The target was a methyltransferase type 11 domain-containing protein from Ignavibacteria.

Target sequence: MKIIIGAGRTKYKGWFNTDKRILNVTDEKHFQRLFGKRKIDFILAEHVLEHLTIDQINMMIKNLEKYSNENLNIRIAVPDGNNSDNNYINMVKPGGTGDGSSDHKNLFTYKSLNKIFLKHRFRPTLVEYWDETGIFHSSYNDDEKGNILRSSVNDPRNKEDKLFYTSLIVDYHK

Starting antibody Fv, with its heavy (HC) and light (LC) chains each numbered sequentially: VH: QVQLKQSDAELVKPGASVKISCKASGYTSNNIIAHWVKQKPEQGLDWIGYINTRDDEIKYNEKFKDKVTLTADKSSSTASMHLNSLTSEDSAVYFCKRNYYRNMYWGQGTTLTVSS VL: DILMTQSHKFMSTSVGDRVSITCKASQDILQMLAWYQQKPGRSPKVLIYSASKRVTGVPDRFTGSGSGTDFTLTISNVQSEDLTDYFCQQMYEVPLTFGVGTKLELK

Nothing here was measured at the bench; the structures and all effects on binding are a model's predictions.

The first variant carried HC N99D, in CDR-H3, where the asparagine had rested against target I135. This sequence was predicted to bind more loosely than the starting design, and the edit was dropped. The model could not place the variant reliably, so there were no new contacts to inspect. Aspartate is nearly the same size as asparagine, which points to the added charge or the lost hydrogen-bond donor, perhaps because this stretch of the target already carries the acidic D131 and E132.

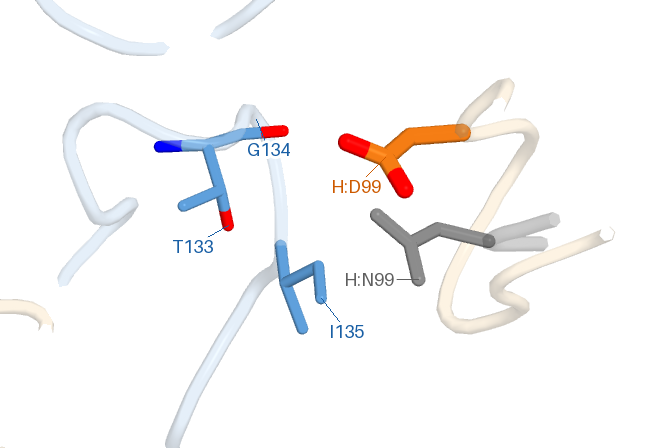
HC N99D, with the old side chain in gray, the new one in orange, and target T133, G134 and I135 in blue. Only one of the repeated predictions is pictured each time, with dashes for its possible hydrogen bonds; the text goes by what most predictions agree on, which may be fewer bonds.

The next variant combined HC H35I, LC S50Q and LC Y92N. The histidine had packed against target T133, while the serine had grazed target Y129 and H137, and the tyrosine target Y110, K111 and E132. The computed effect on binding was negative, and none of the edits was kept. With three changes and no dependable pose, the loss could not be assigned to any one of them.

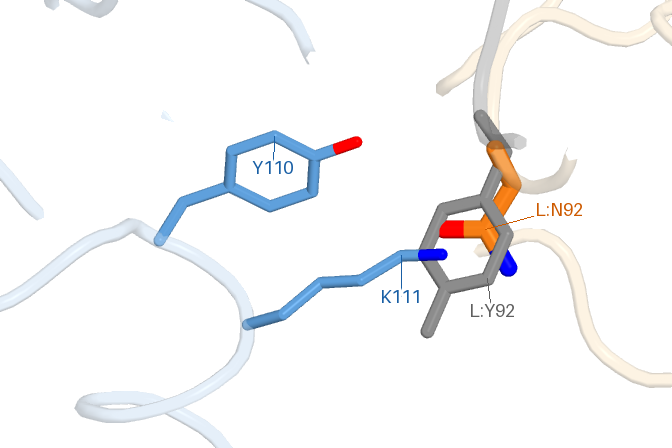
LC Y92N beside target Y110 and K111.

LC Q31I replaced a CDR-L1 glutamine that hydrogen-bonded to the backbone of target L126. Predicted affinity was compromised, so the glutamine stayed. The pose was uncertain, but an isoleucine side chain cannot make that hydrogen bond, and its loss was the simplest explanation.

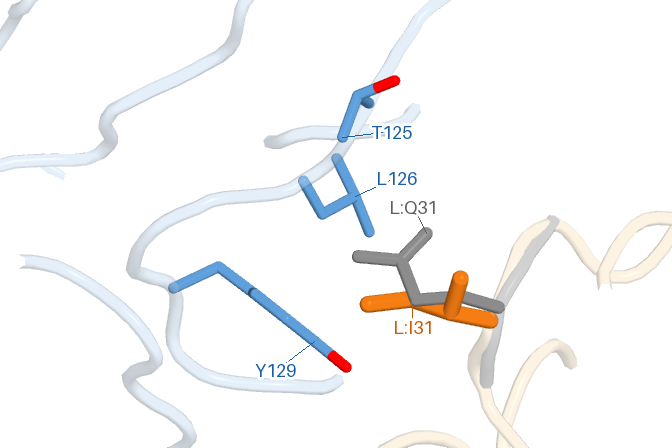
LC Q31I with target T125, L126 and Y129.

One residue earlier, LC L30V shortened a leucine that lay against target P124 and L126. The edit weakened modelled affinity and was set aside. No trustworthy structure emerged, though valine, one carbon shorter and branched closer to the backbone, may have been unable to reach this hydrophobic patch.

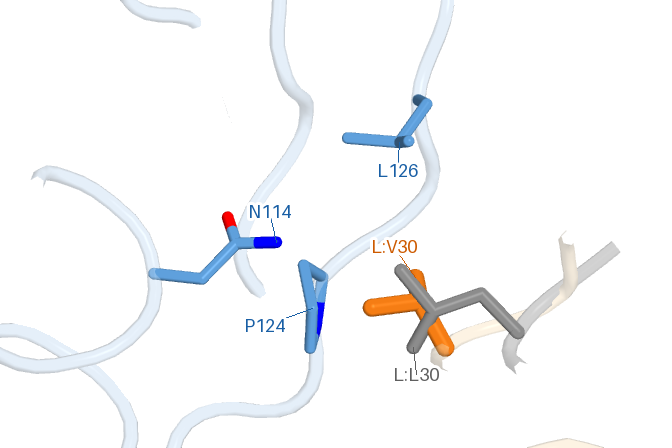
LC L30V with target N114, P124 and L126.

HC Y50L changed a CDR-H2 tyrosine that only brushed target E132. With leucine in place, the model suggested about the same binding, and the starting design remained the best design so far. The leucine made no persistent contact with the target, so the tyrosine's glancing touch had probably been worth little.

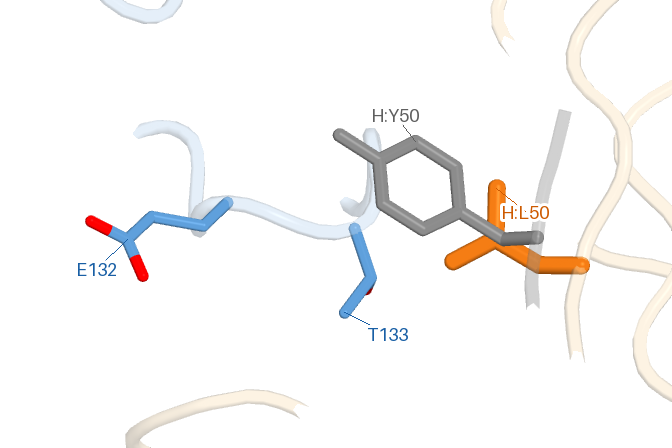
HC Y50L near target E132 and T133.

HC N99R returned to the asparagine that sat against target I135. This sequence was predicted to bind with essentially unchanged tightness and was not carried forward. The arginine packed against target W130 and hydrogen-bonded to the backbone of G134, apparently trading one contact for others of similar value. Taken with the aspartate variant, this suggested that the site had room for a longer hydrogen-bond donor but disfavored an acid.

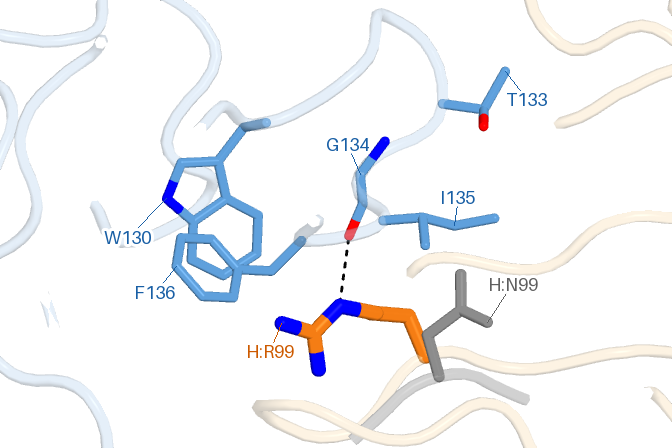
HC N99R among target W130, T133, G134, I135 and F136.

HC N52V altered a CDR-H2 asparagine that had no lasting contact with the target. Its effect on predicted binding was negative, and the asparagine was retained. The variant gave no reliable pose, and the contacts did not explain the loss. The asparagine may have helped to shape its own loop, but that is conjecture.

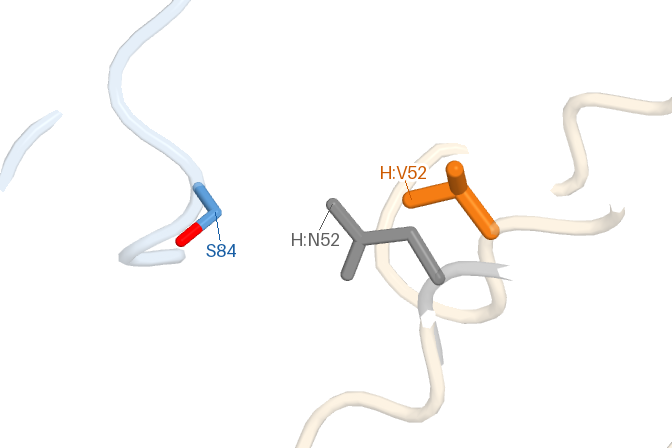
HC N52V with target S84.

In CDR-H3, HC R102T replaced an arginine that skimmed target F136 and S152. Computed affinity improved, and this became the best design so far. The threonine packed against target F136, turning a marginal contact into a substantial one. A short, branched side chain probably sat against that aromatic residue more readily than a long, flexible, charged one.

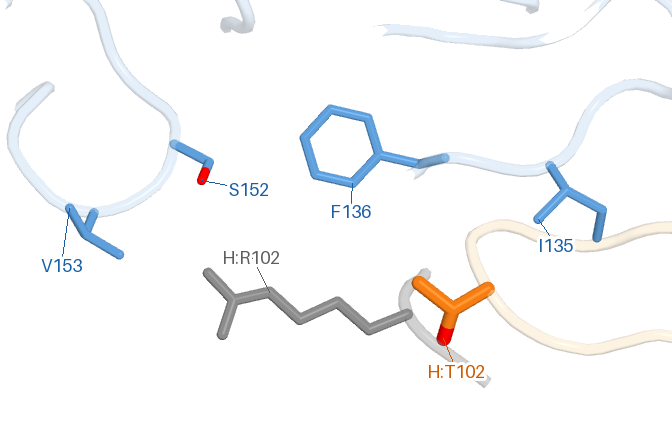
HC R102T with target I135, F136, S152 and V153.

On that background, HC Y101Q changed the neighboring tyrosine, which packed against target W130 and K162 and shared a backbone-to-backbone hydrogen bond with F136. The edit strengthened predicted affinity and was kept. Glutamine preserved the target W130 contact and the F136 bond, but left K162 for L163, both packing against it and hydrogen-bonding to its backbone. That additional polar anchor was a likely source of the gain. Elsewhere, LC M32 picked up target D131, and LC L30 lost target P124.

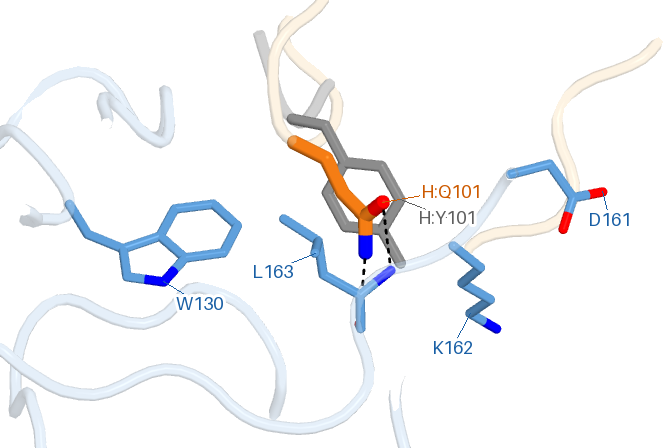
HC Y101Q with target W130, D161, K162 and L163.

HC N31F put a phenylalanine in CDR-H1, where the asparagine had hydrogen-bonded to the backbone of target S84. With this edit, the antibody was expected to bind far worse than the best design so far, and the variant was discarded. The ring found no stable contact, so a hydrogen bond had apparently been surrendered for nothing. LC M32 also shifted from target D131 to L126, hinting that the disturbance spread across the interface.

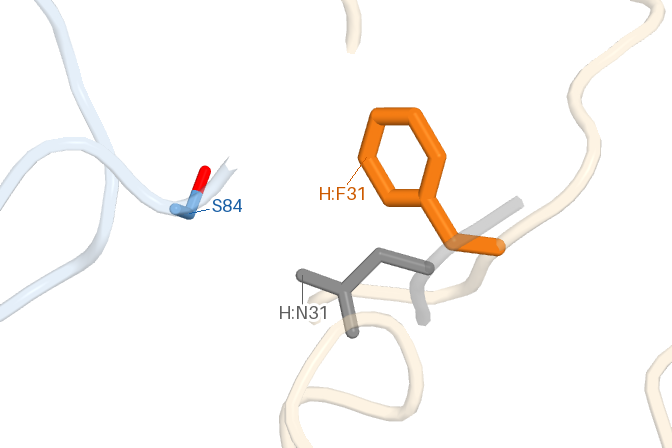
HC N31F beside target S84.

LC L30M revisited the CDR-L1 leucine, which by then packed only against target L126. The methionine-containing sequence was predicted to bind more tightly and became the best design so far. Methionine touched the same target residue, and LC M32 lost its contact with target D131, so the contacts offered no clear explanation. A longer, more flexible side chain may have fitted the patch better, consistent with the poorer showing of valine.

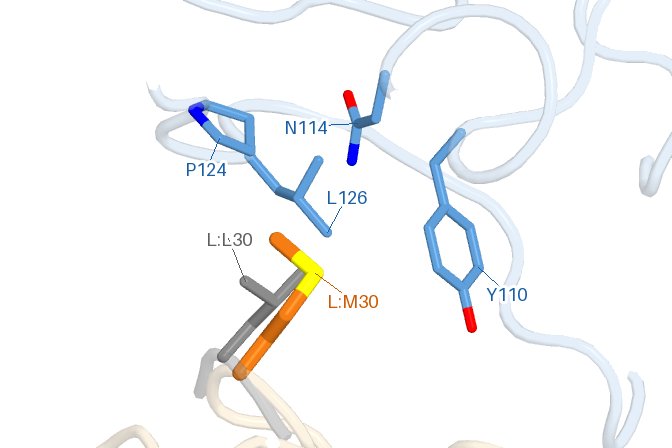
LC L30M with target Y110, N114, P124 and L126.

The next variant reversed that edit with LC M30L and added LC M32V and LC L96V. Beforehand, LC M30 had lain against target L126, LC M32 against target Y110 and Y129, and LC L96 against target T133. The joint effect on modelled binding was positive, and all three edits were carried forward.

The restored leucine reached both target P124 and L126, LC V32 packed against target Y129 and D131, and LC V96 only grazed target T133. Nearby, LC D28 gained a salt bridge with target R123, while LC Q31 regained its bond to the target L126 backbone and packed against Y129. In exchange, LC M91 lost target T133, and LC Y92 lost a backbone hydrogen bond to target K111. The smaller side chains may have let CDR-L1 settle closer, at some cost to CDR-L3, but no single edit could be credited.

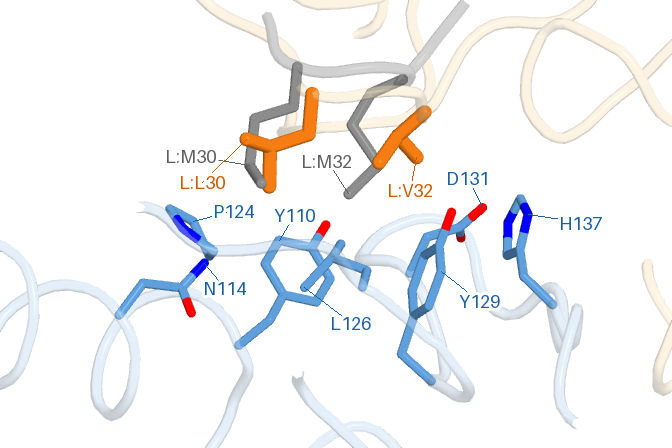
LC M32V and LC M30L with target Y110, P124, L126, Y129 and D131.

HC S29L changed a CDR-H1 serine that made no consistent contact with the target. Predicted affinity was essentially unaltered, and the serine stayed. The leucine did not engage the target either, and although LC M91 recovered its contact with target T133, that seemed to bring no net benefit.

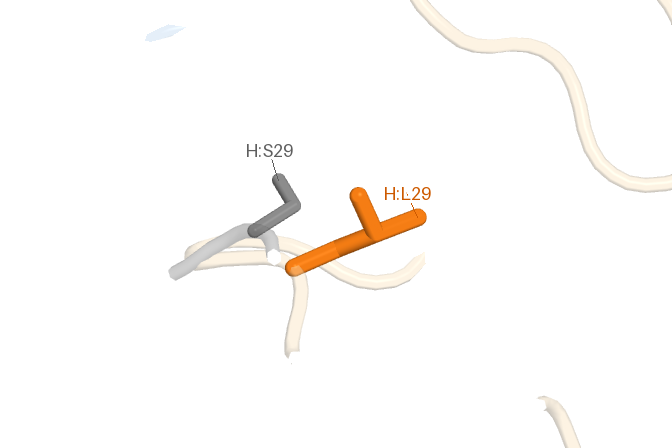
HC S29L, with no target residue close enough to be drawn.

HC N103D, LC Y49V and LC M91L came together. The asparagine had lightly touched target I135, and the framework tyrosine had brushed target I135, F136 and H137, whereas the methionine packed against target D131, I135 and H137. With all three in place, the model suggested much the same binding, so the best design so far stood.

HC D103 still skimmed target I135, LC V49 grazed only target H137, and LC L91 packed against target D131 and T133. LC S50 gained a hydrogen bond to target Y129, but LC Q31 no longer packed against that tyrosine, and the LC D28 salt bridge disappeared. The gains and losses may have roughly cancelled.

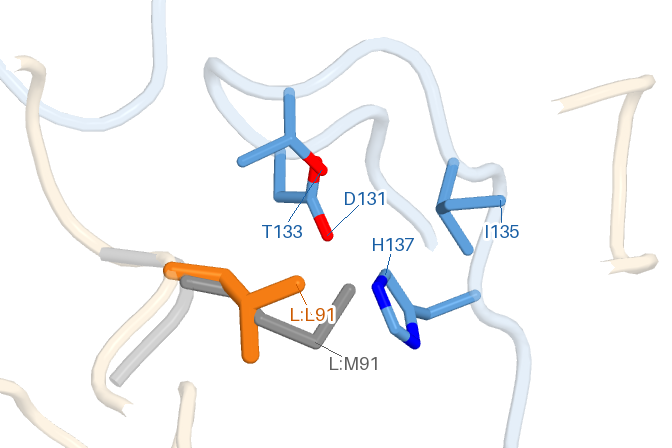
LC M91L among target D131, T133, I135 and H137.

Another variant combined HC R54D, HC Y100A and LC V32I. The CDR-H2 arginine had hydrogen-bonded to the backbones of target G81 and N83 and lain along S84, D85, N86 and I89. The tyrosine had only brushed target I135 and K162, and the valine had packed against target Y129 and D131. This sequence was predicted to bind more loosely and was not kept.

HC D54 packed against target D85 and N86 and bonded to the N86 backbone, but it brought its negative charge close to that of D85. HC A100 just touched target I135, while LC I32 added target Y110 and L126 to the valine's contacts, and LC M91 gained target T133. Meanwhile, HC N31 lost its bond to target S84, LC D28 its salt bridge to target R123, and LC L30 its contact with target P124. Charge repulsion and the loss of the arginine's reach were plausible causes, although the edits were not tested separately.

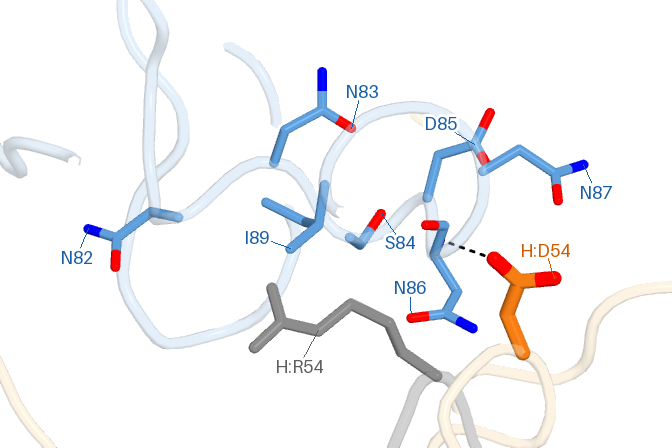
HC R54D with target N83, S84, D85, N86 and I89.

The best design overall was therefore the one that emerged from LC M30L, M32V and L96V. It differed from the start by HC Y101Q, HC R102T, LC M32V and LC L96V, and it was predicted to bind far better, with a confidently modelled interface.

Final sequence: VH: QVQLKQSDAELVKPGASVKISCKASGYTSNNIIAHWVKQKPEQGLDWIGYINTRDDEIKYNEKFKDKVTLTADKSSSTASMHLNSLTSEDSAVYFCKRNYQTNMYWGQGTTLTVSS VL: DILMTQSHKFMSTSVGDRVSITCKASQDILQVLAWYQQKPGRSPKVLIYSASKRVTGVPDRFTGSGSGTDFTLTISNVQSEDLTDYFCQQMYEVPVTFGVGTKLELK

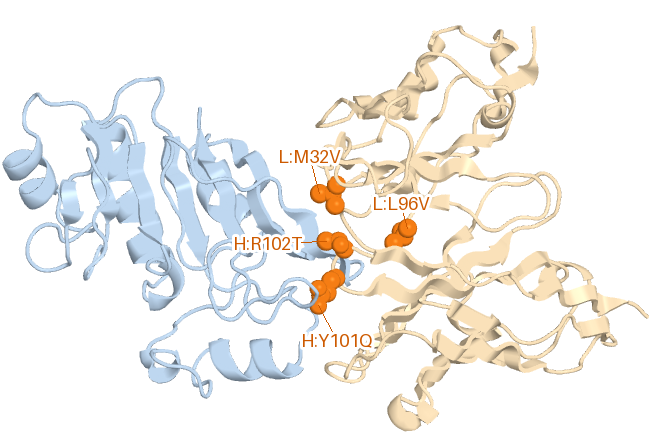
The final complex, with the target in pale blue, the binder in pale orange, and the side chains that differ from the start as orange spheres.

The predictions favored a binder that combined hydrogen bonds to the target's backbone with compact packing. On the heavy chain, that meant HC N31 and R54 holding the target segment from G81 to I89, HC H35 and N99 bonding to the target T133 backbone, and HC M104 lying against target I135. It also meant a glutamine at HC 101 reaching target L163 and a small threonine at HC 102 against target F136. On the light chain, they favored leucine or methionine at LC 30 and a hydrogen-bonding glutamine at LC 31, both against target L126. Valines at LC 32 and 96 were supported only as part of a combined change. LC M91 and Y92 supplied further packing, while LC D28 and E93 paired with target R123 and K111.

The predictions argued against hydrophobic replacements for the amides at HC 31, HC 52 and LC 31, against shortening LC 30, and against an acid at HC 99 or, less certainly, at HC 54 beside target D85.